Researcher: The target is a type II toxin-antitoxin system RelE/ParE family toxin from Treponema.

Target sequence: MEVEKKIHADFFKTEQNNEPVRDFLKALSPEDKKSVGADIMAVEMSWPIGYPMVRKLDTDLWEVRTGISDKRIGRIMFTVSGNTMILLDLFDNCVVE

Starting binder: QSSSFDDEDEEDEAEMMRVAMGKMLELLDEAEELGDFELKKKIAKFLKKMIKALKSGTPSKLLPEVLKALPEFEKLIAEKKKKLQ

Modeller: All structures and outcomes here come from a prediction model, and no binding has been measured.

Researcher: The first trial is D29→K, in the binder's first helix. What happens?

Modeller: It is predicted to impair binding, so the starting design stays as the reference. D29 forms salt bridges with the target's R55, R65 and R75, despite lying near its E63. With lysine, the model cannot place the binder reliably, probably because a positive charge now faces those arginines.

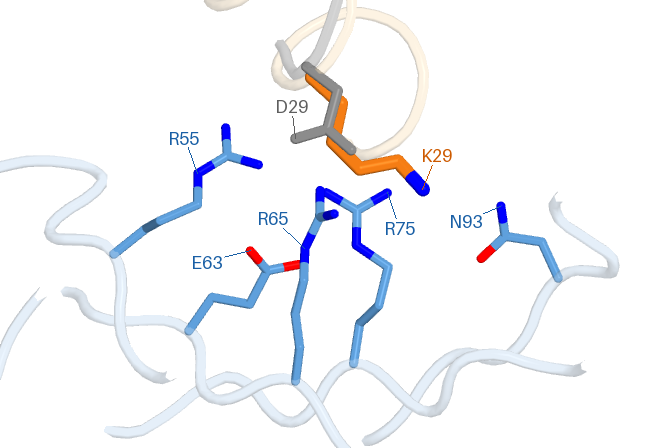
D29→K laid onto the earlier pose near R55, E63, R65 and R75, with the old side chain gray, the new one orange and target residues blue. Only one of the repeated predictions is pictured each time, with dashes for its possible hydrogen bonds; the description keeps to bonds found in a majority of the models.

Researcher: What about R18→K with D29→E, both in that helix?

Modeller: The pair is expected to give a weaker binder. R18 rests against the target's P20 and D89, forming a salt bridge with the latter, while D29 meets the arginine cluster. The variant has no dependable pose. Both charges are preserved, so reach and shape may matter, but either swap could be responsible.

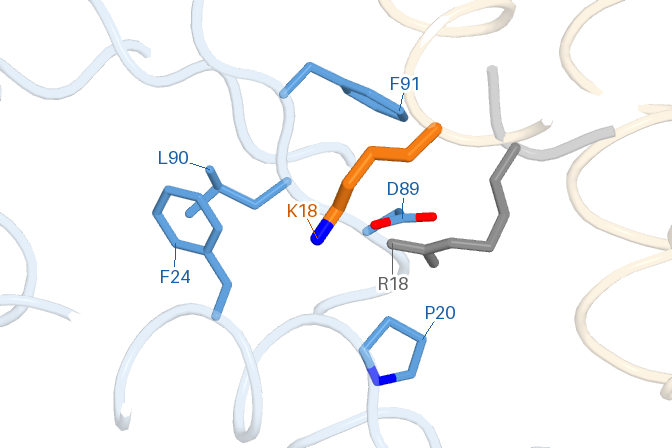
R18→K with target residues P20, F24, D89, L90 and F91.

Researcher: And E32→Q in the first helix, with I51→V in the second?

Modeller: The modelled interface deteriorates, and the binder's placement becomes uncertain. E32 loses the charge it pairs with the target's R55, and valine offers less bulk where I51 nestles against the target's L61, M77 and L88. This trial cannot separate those effects.

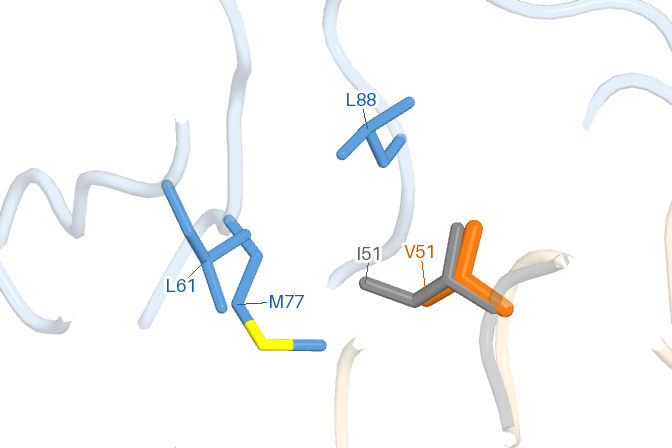
I51→V laid onto the earlier pose near target residues L61, M77 and L88.

Researcher: How do A44→E and K45→R fare, side by side in the second helix?

Modeller: Together they are predicted to be damaging. A44 sits against the target's D58, which K45 only grazes. No convincing arrangement emerges for the variant. Glutamate could crowd and repel D58, though the arginine arrives with it and cannot be excluded here.

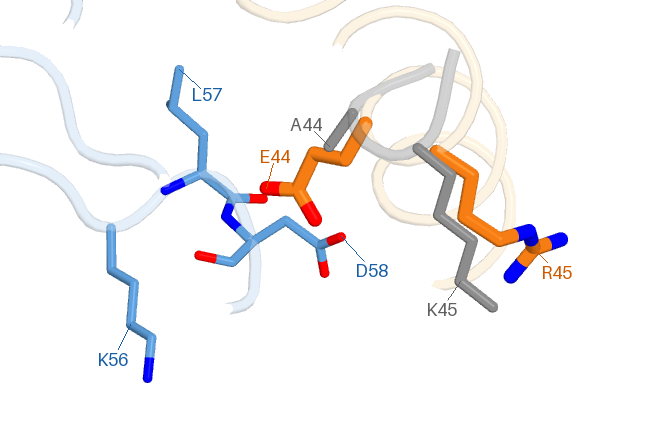
A44→E and K45→R laid onto the earlier pose near target residues K56, L57 and D58.

Researcher: What does K55→G do, at the end of the binder's second helix?

Modeller: It is predicted to improve binding, and becomes the reference. Glycine gives up the lysine's contact with the target's F12 but keeps the backbone-to-backbone hydrogen bond with its E15. New hydrogen bonds join the binder's S56 backbone to the target's Q16, and the binder's K40 to the target's K56 backbone. Glycine's flexibility may let the helix end settle against this target loop.

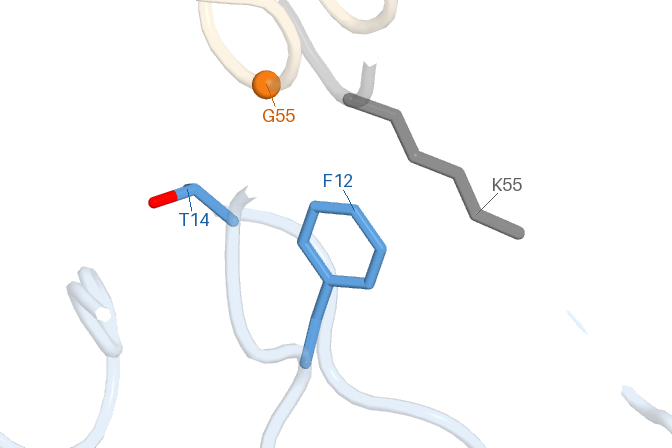
K55→G with target residues F12 and T14.

Researcher: What about A44→G by itself?

Modeller: It is predicted to be tolerated, with no real gain, so the reference stands. Alanine's packing against the target's D58 gives way to faint contact with its L57, D58 and L61. The methyl group appears dispensable.

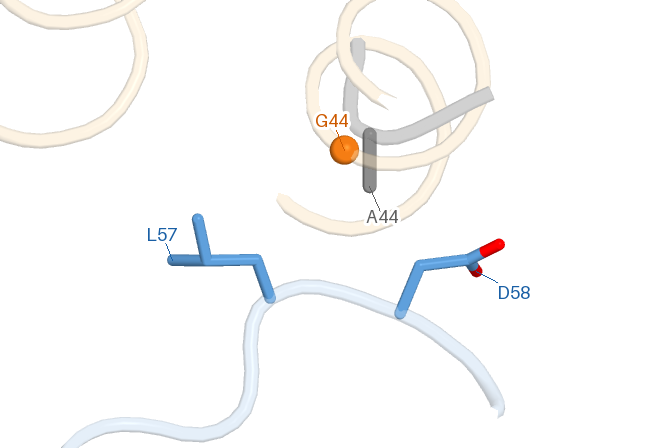
A44→G with target residues L57 and D58.

Researcher: And A44→G combined with M21→F in the first helix?

Modeller: This is expected to be a stronger binder, and both swaps enter the reference. M21 lies against the target's F91, whereas phenylalanine engages both F91 and M77. G44 just brushes the target's L57 and D58. Since A44→G alone changes little, the gain probably comes from the ring covering more of this hydrophobic patch.

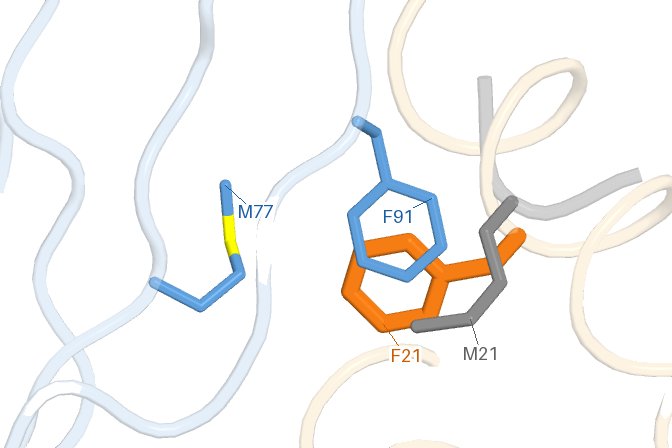
M21→F with target residues M77 and F91.

Researcher: How does K40→F fare in the second helix?

Modeller: The modelled interface improves, and F40 is carried forward. In the reference going into this trial, K40 makes only marginal contact with the target's K56. Phenylalanine instead leans on the target's R55. Aromatic rings can pack well against arginine, and removing a positive charge beside these basic residues may also help.

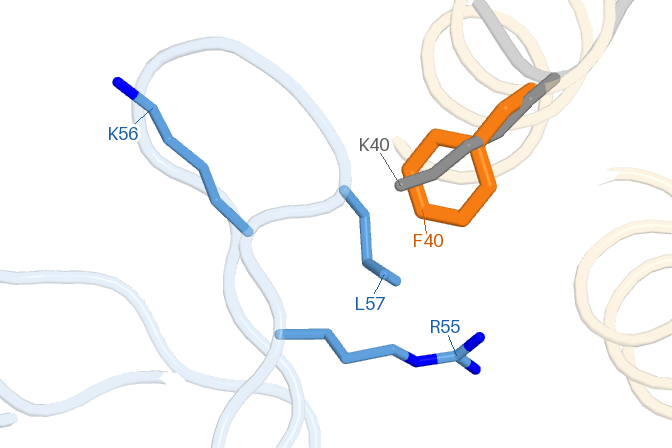
K40→F with target residues R55, K56 and L57.

Researcher: What happens with G57→T, in the loop after the binder's second helix?

Modeller: It is predicted to impair binding severely. Glycine skims the target's Q16, while threonine makes no lasting contact. Elsewhere, the binder's R18, F21 and I51 lose packing against the target's F91, M77 and D89, respectively, although K45 gains it with the target's D58, and I51 with its L61. The loop may need a backbone shape that favors glycine, with any distortion shifting the whole binder.

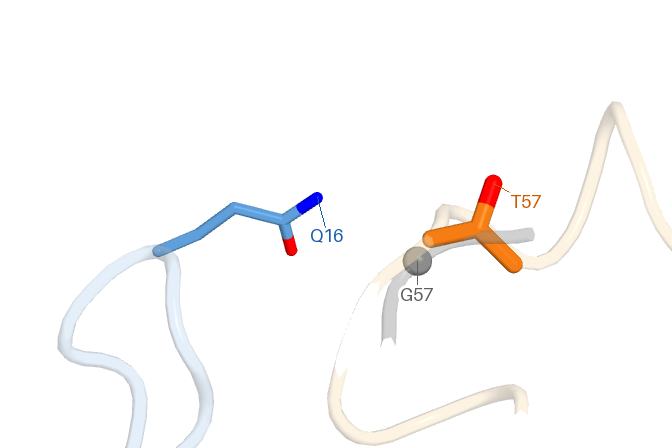
G57→T with target residue Q16.

Researcher: And K45→R alone?

Modeller: The predicted binding is essentially unchanged, so we keep lysine. In the current reference, K45 forms a salt bridge with the target's D58, which arginine hardly reaches. That bridge seems to add little. This also points toward A44→E as the trouble in the earlier pair, although the background has changed.

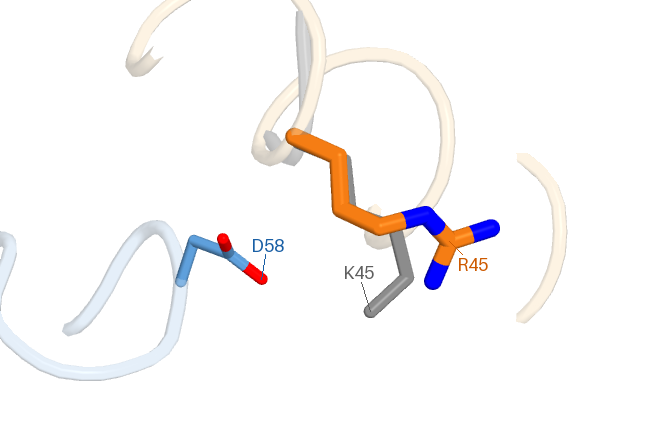
K45→R with target residue D58.

Researcher: What about F21→Y with K45→E?

Modeller: The variant is expected to be a much weaker binder, and its position on the target is unresolved. Tyrosine adds a hydroxyl where F21 meets the target's nonpolar M77 and F91. Glutamate replaces K45's attraction to the target's D58 with a like charge. Either could hurt, and neither is tested alone.

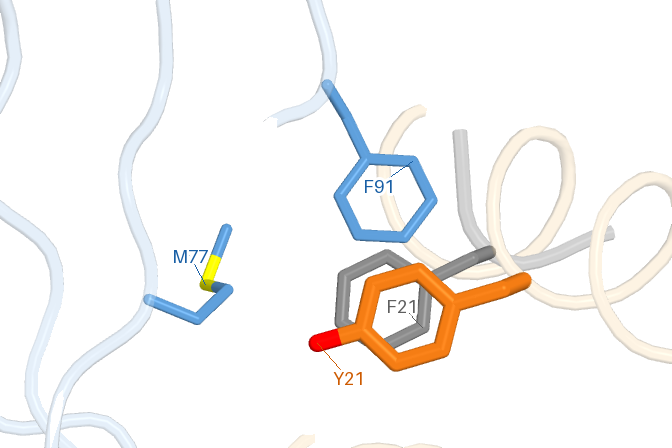
F21→Y with target residues M77 and F91.

Researcher: Back in the binder's loop, what does G57→A do?

Modeller: It is predicted to be damaging, though less so than threonine. Alanine keeps the light touch on the target's Q16. However, R18 loses its salt bridge to the target's D89, F21 comes off the target's M77, and I51 trades the target's D89 for L61. Even a methyl group seems to unsettle the fit, consistent with a loop that prefers glycine.

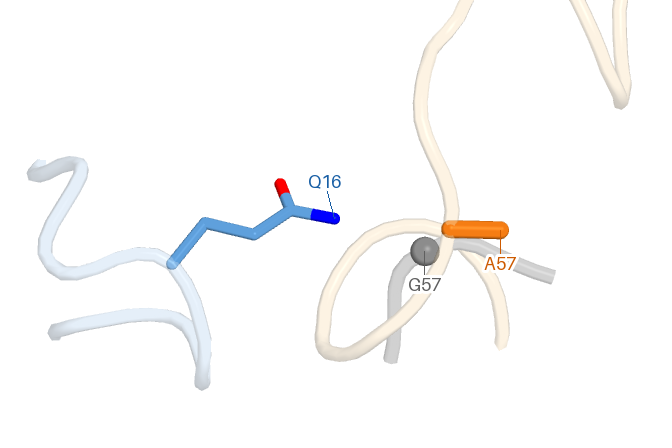
G57→A with target residue Q16.

Researcher: And L67→K, in the third helix?

Modeller: The modelled interface is about as good as before, and the reference is retained. Neither side chain makes consistent contact with the target. The binder's I51 loses its packing with the target's F91, at no evident cost.

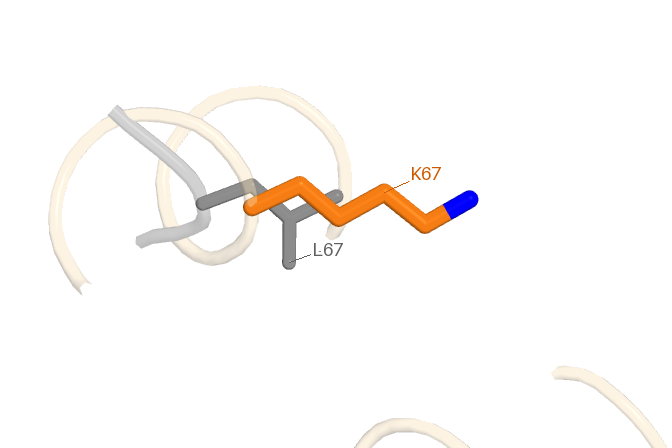
L67→K, with no target residue close enough to be drawn.

Researcher: What follows from L54→T, late in the second helix?

Modeller: A weaker binder is expected. Leucine lightly touches the target's Q16, D89 and F91, and threonine its T14 and D89. Meanwhile, the binder's I51 leaves the target's D89 and F91 for L61. Those light contacts explain little, but threonine is smaller and less suited to helices, so it may alter how this helix sits.

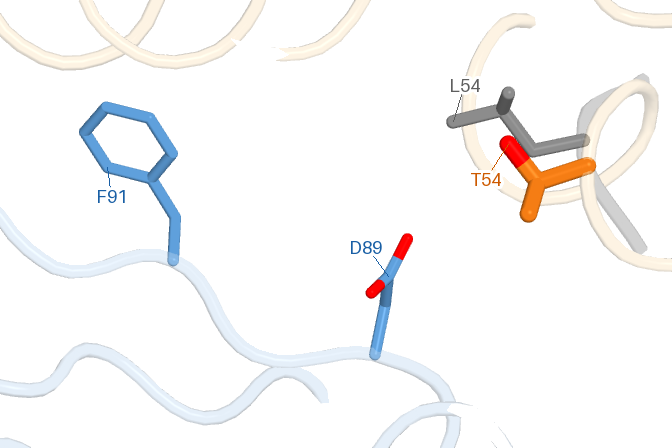
L54→T with target residues D89 and F91.

Researcher: How does D29→Q fare?

Modeller: The modelled interface deteriorates sharply, leaving no trustworthy pose. Neutral glutamine cannot reproduce aspartate's salt bridges to the target's R55, R65 and R75. Taken with the lysine result, this suggests that negative charge matters here. Aspartate's short length may matter too, but glutamate appears only alongside another swap.

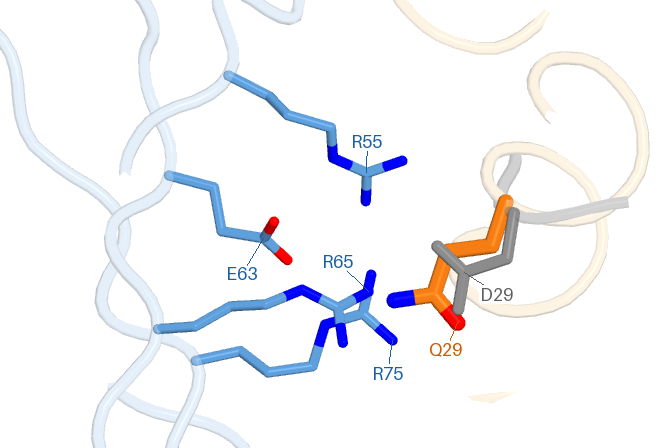
D29→Q laid onto the earlier pose near target residues R55, E63, R65 and R75.

Researcher: What about G44→F?

Modeller: It is predicted to be highly damaging. Glycine lies just within reach of the target's L57 and D58, and with phenylalanine the model finds no credible way to seat the binder. There is probably too little room for a ring. That fits alanine and glycine being interchangeable, and the setback with the pair containing glutamate.

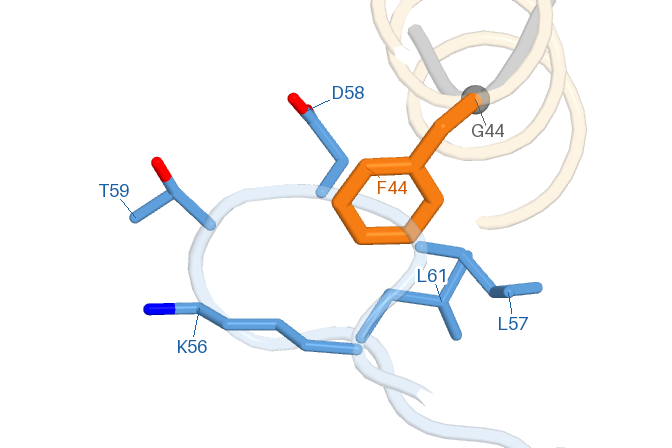
G44→F laid onto the earlier pose near target residues K56, L57, D58, T59 and L61.

Researcher: And E32→Q on its own?

Modeller: It is predicted to be tolerated without being advantageous, so glutamate stays. The salt bridge to the target's R55 becomes a hydrogen bond, which apparently suffices. That makes I51→V the likelier cause of the earlier pair's decline, though that trial uses a different reference.

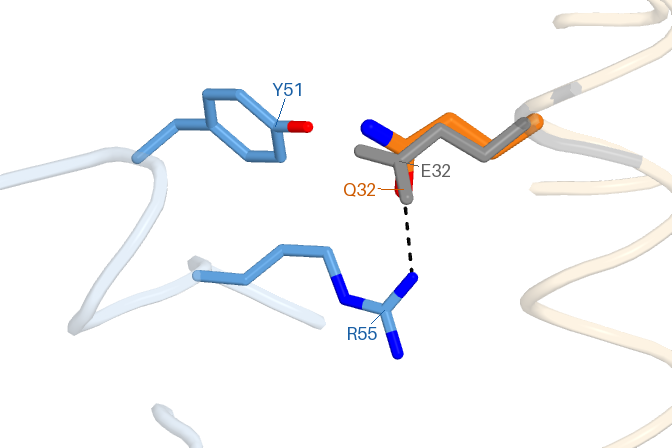
E32→Q with target residues Y51 and R55.

Researcher: Which design comes out best overall?

Modeller: The one carrying M21→F, K40→F, A44→G and K55→G. It is expected to be a much stronger binder than the start, and its interface is predicted with confidence.

Final binder: QSSSFDDEDEEDEAEMMRVAFGKMLELLDEAEELGDFELFKKIGKFLKKMIKALGSGTPSKLLPEVLKALPEFEKLIAEKKKKLQ

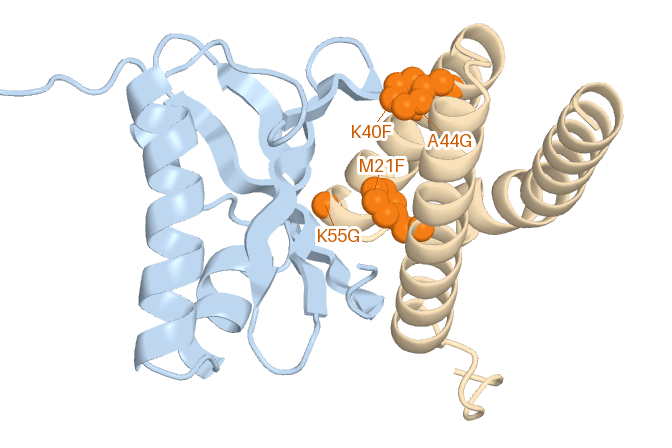
The whole final complex, with the target pale blue, the binder pale orange and side chains that differ from the start as orange spheres.

Researcher: What does this target want from a binder?

Modeller: The predictions favor aspartate at binder position 29, facing the target's R55, R65 and R75, while position 32 accepts either an acid or an amide. They favor phenylalanine at 21 against the target's M77 and F91, and at 40 against its R55. The binder's L25, L28 and I51 complete the hydrophobic contact, between them covering the target's L57, M77, L88 and F91.

Around that core, the binder's R18 pairs with the target's D89, and its K45 and K48 with the target's D58, though none of these charges is shown to be essential. Glycine is favored at binder position 55, where the backbone meets the target's E15, and at 57 in the following loop, along with leucine at 54 and a very small residue at 44.

The predictions argue against a neutral or positive residue at 29, bulk at 44, threonine at 54 and even a small side chain at 57. Shrinking I51, adding a hydroxyl at 21 and placing acids near the target's D58 also look risky, but that evidence comes only from paired swaps.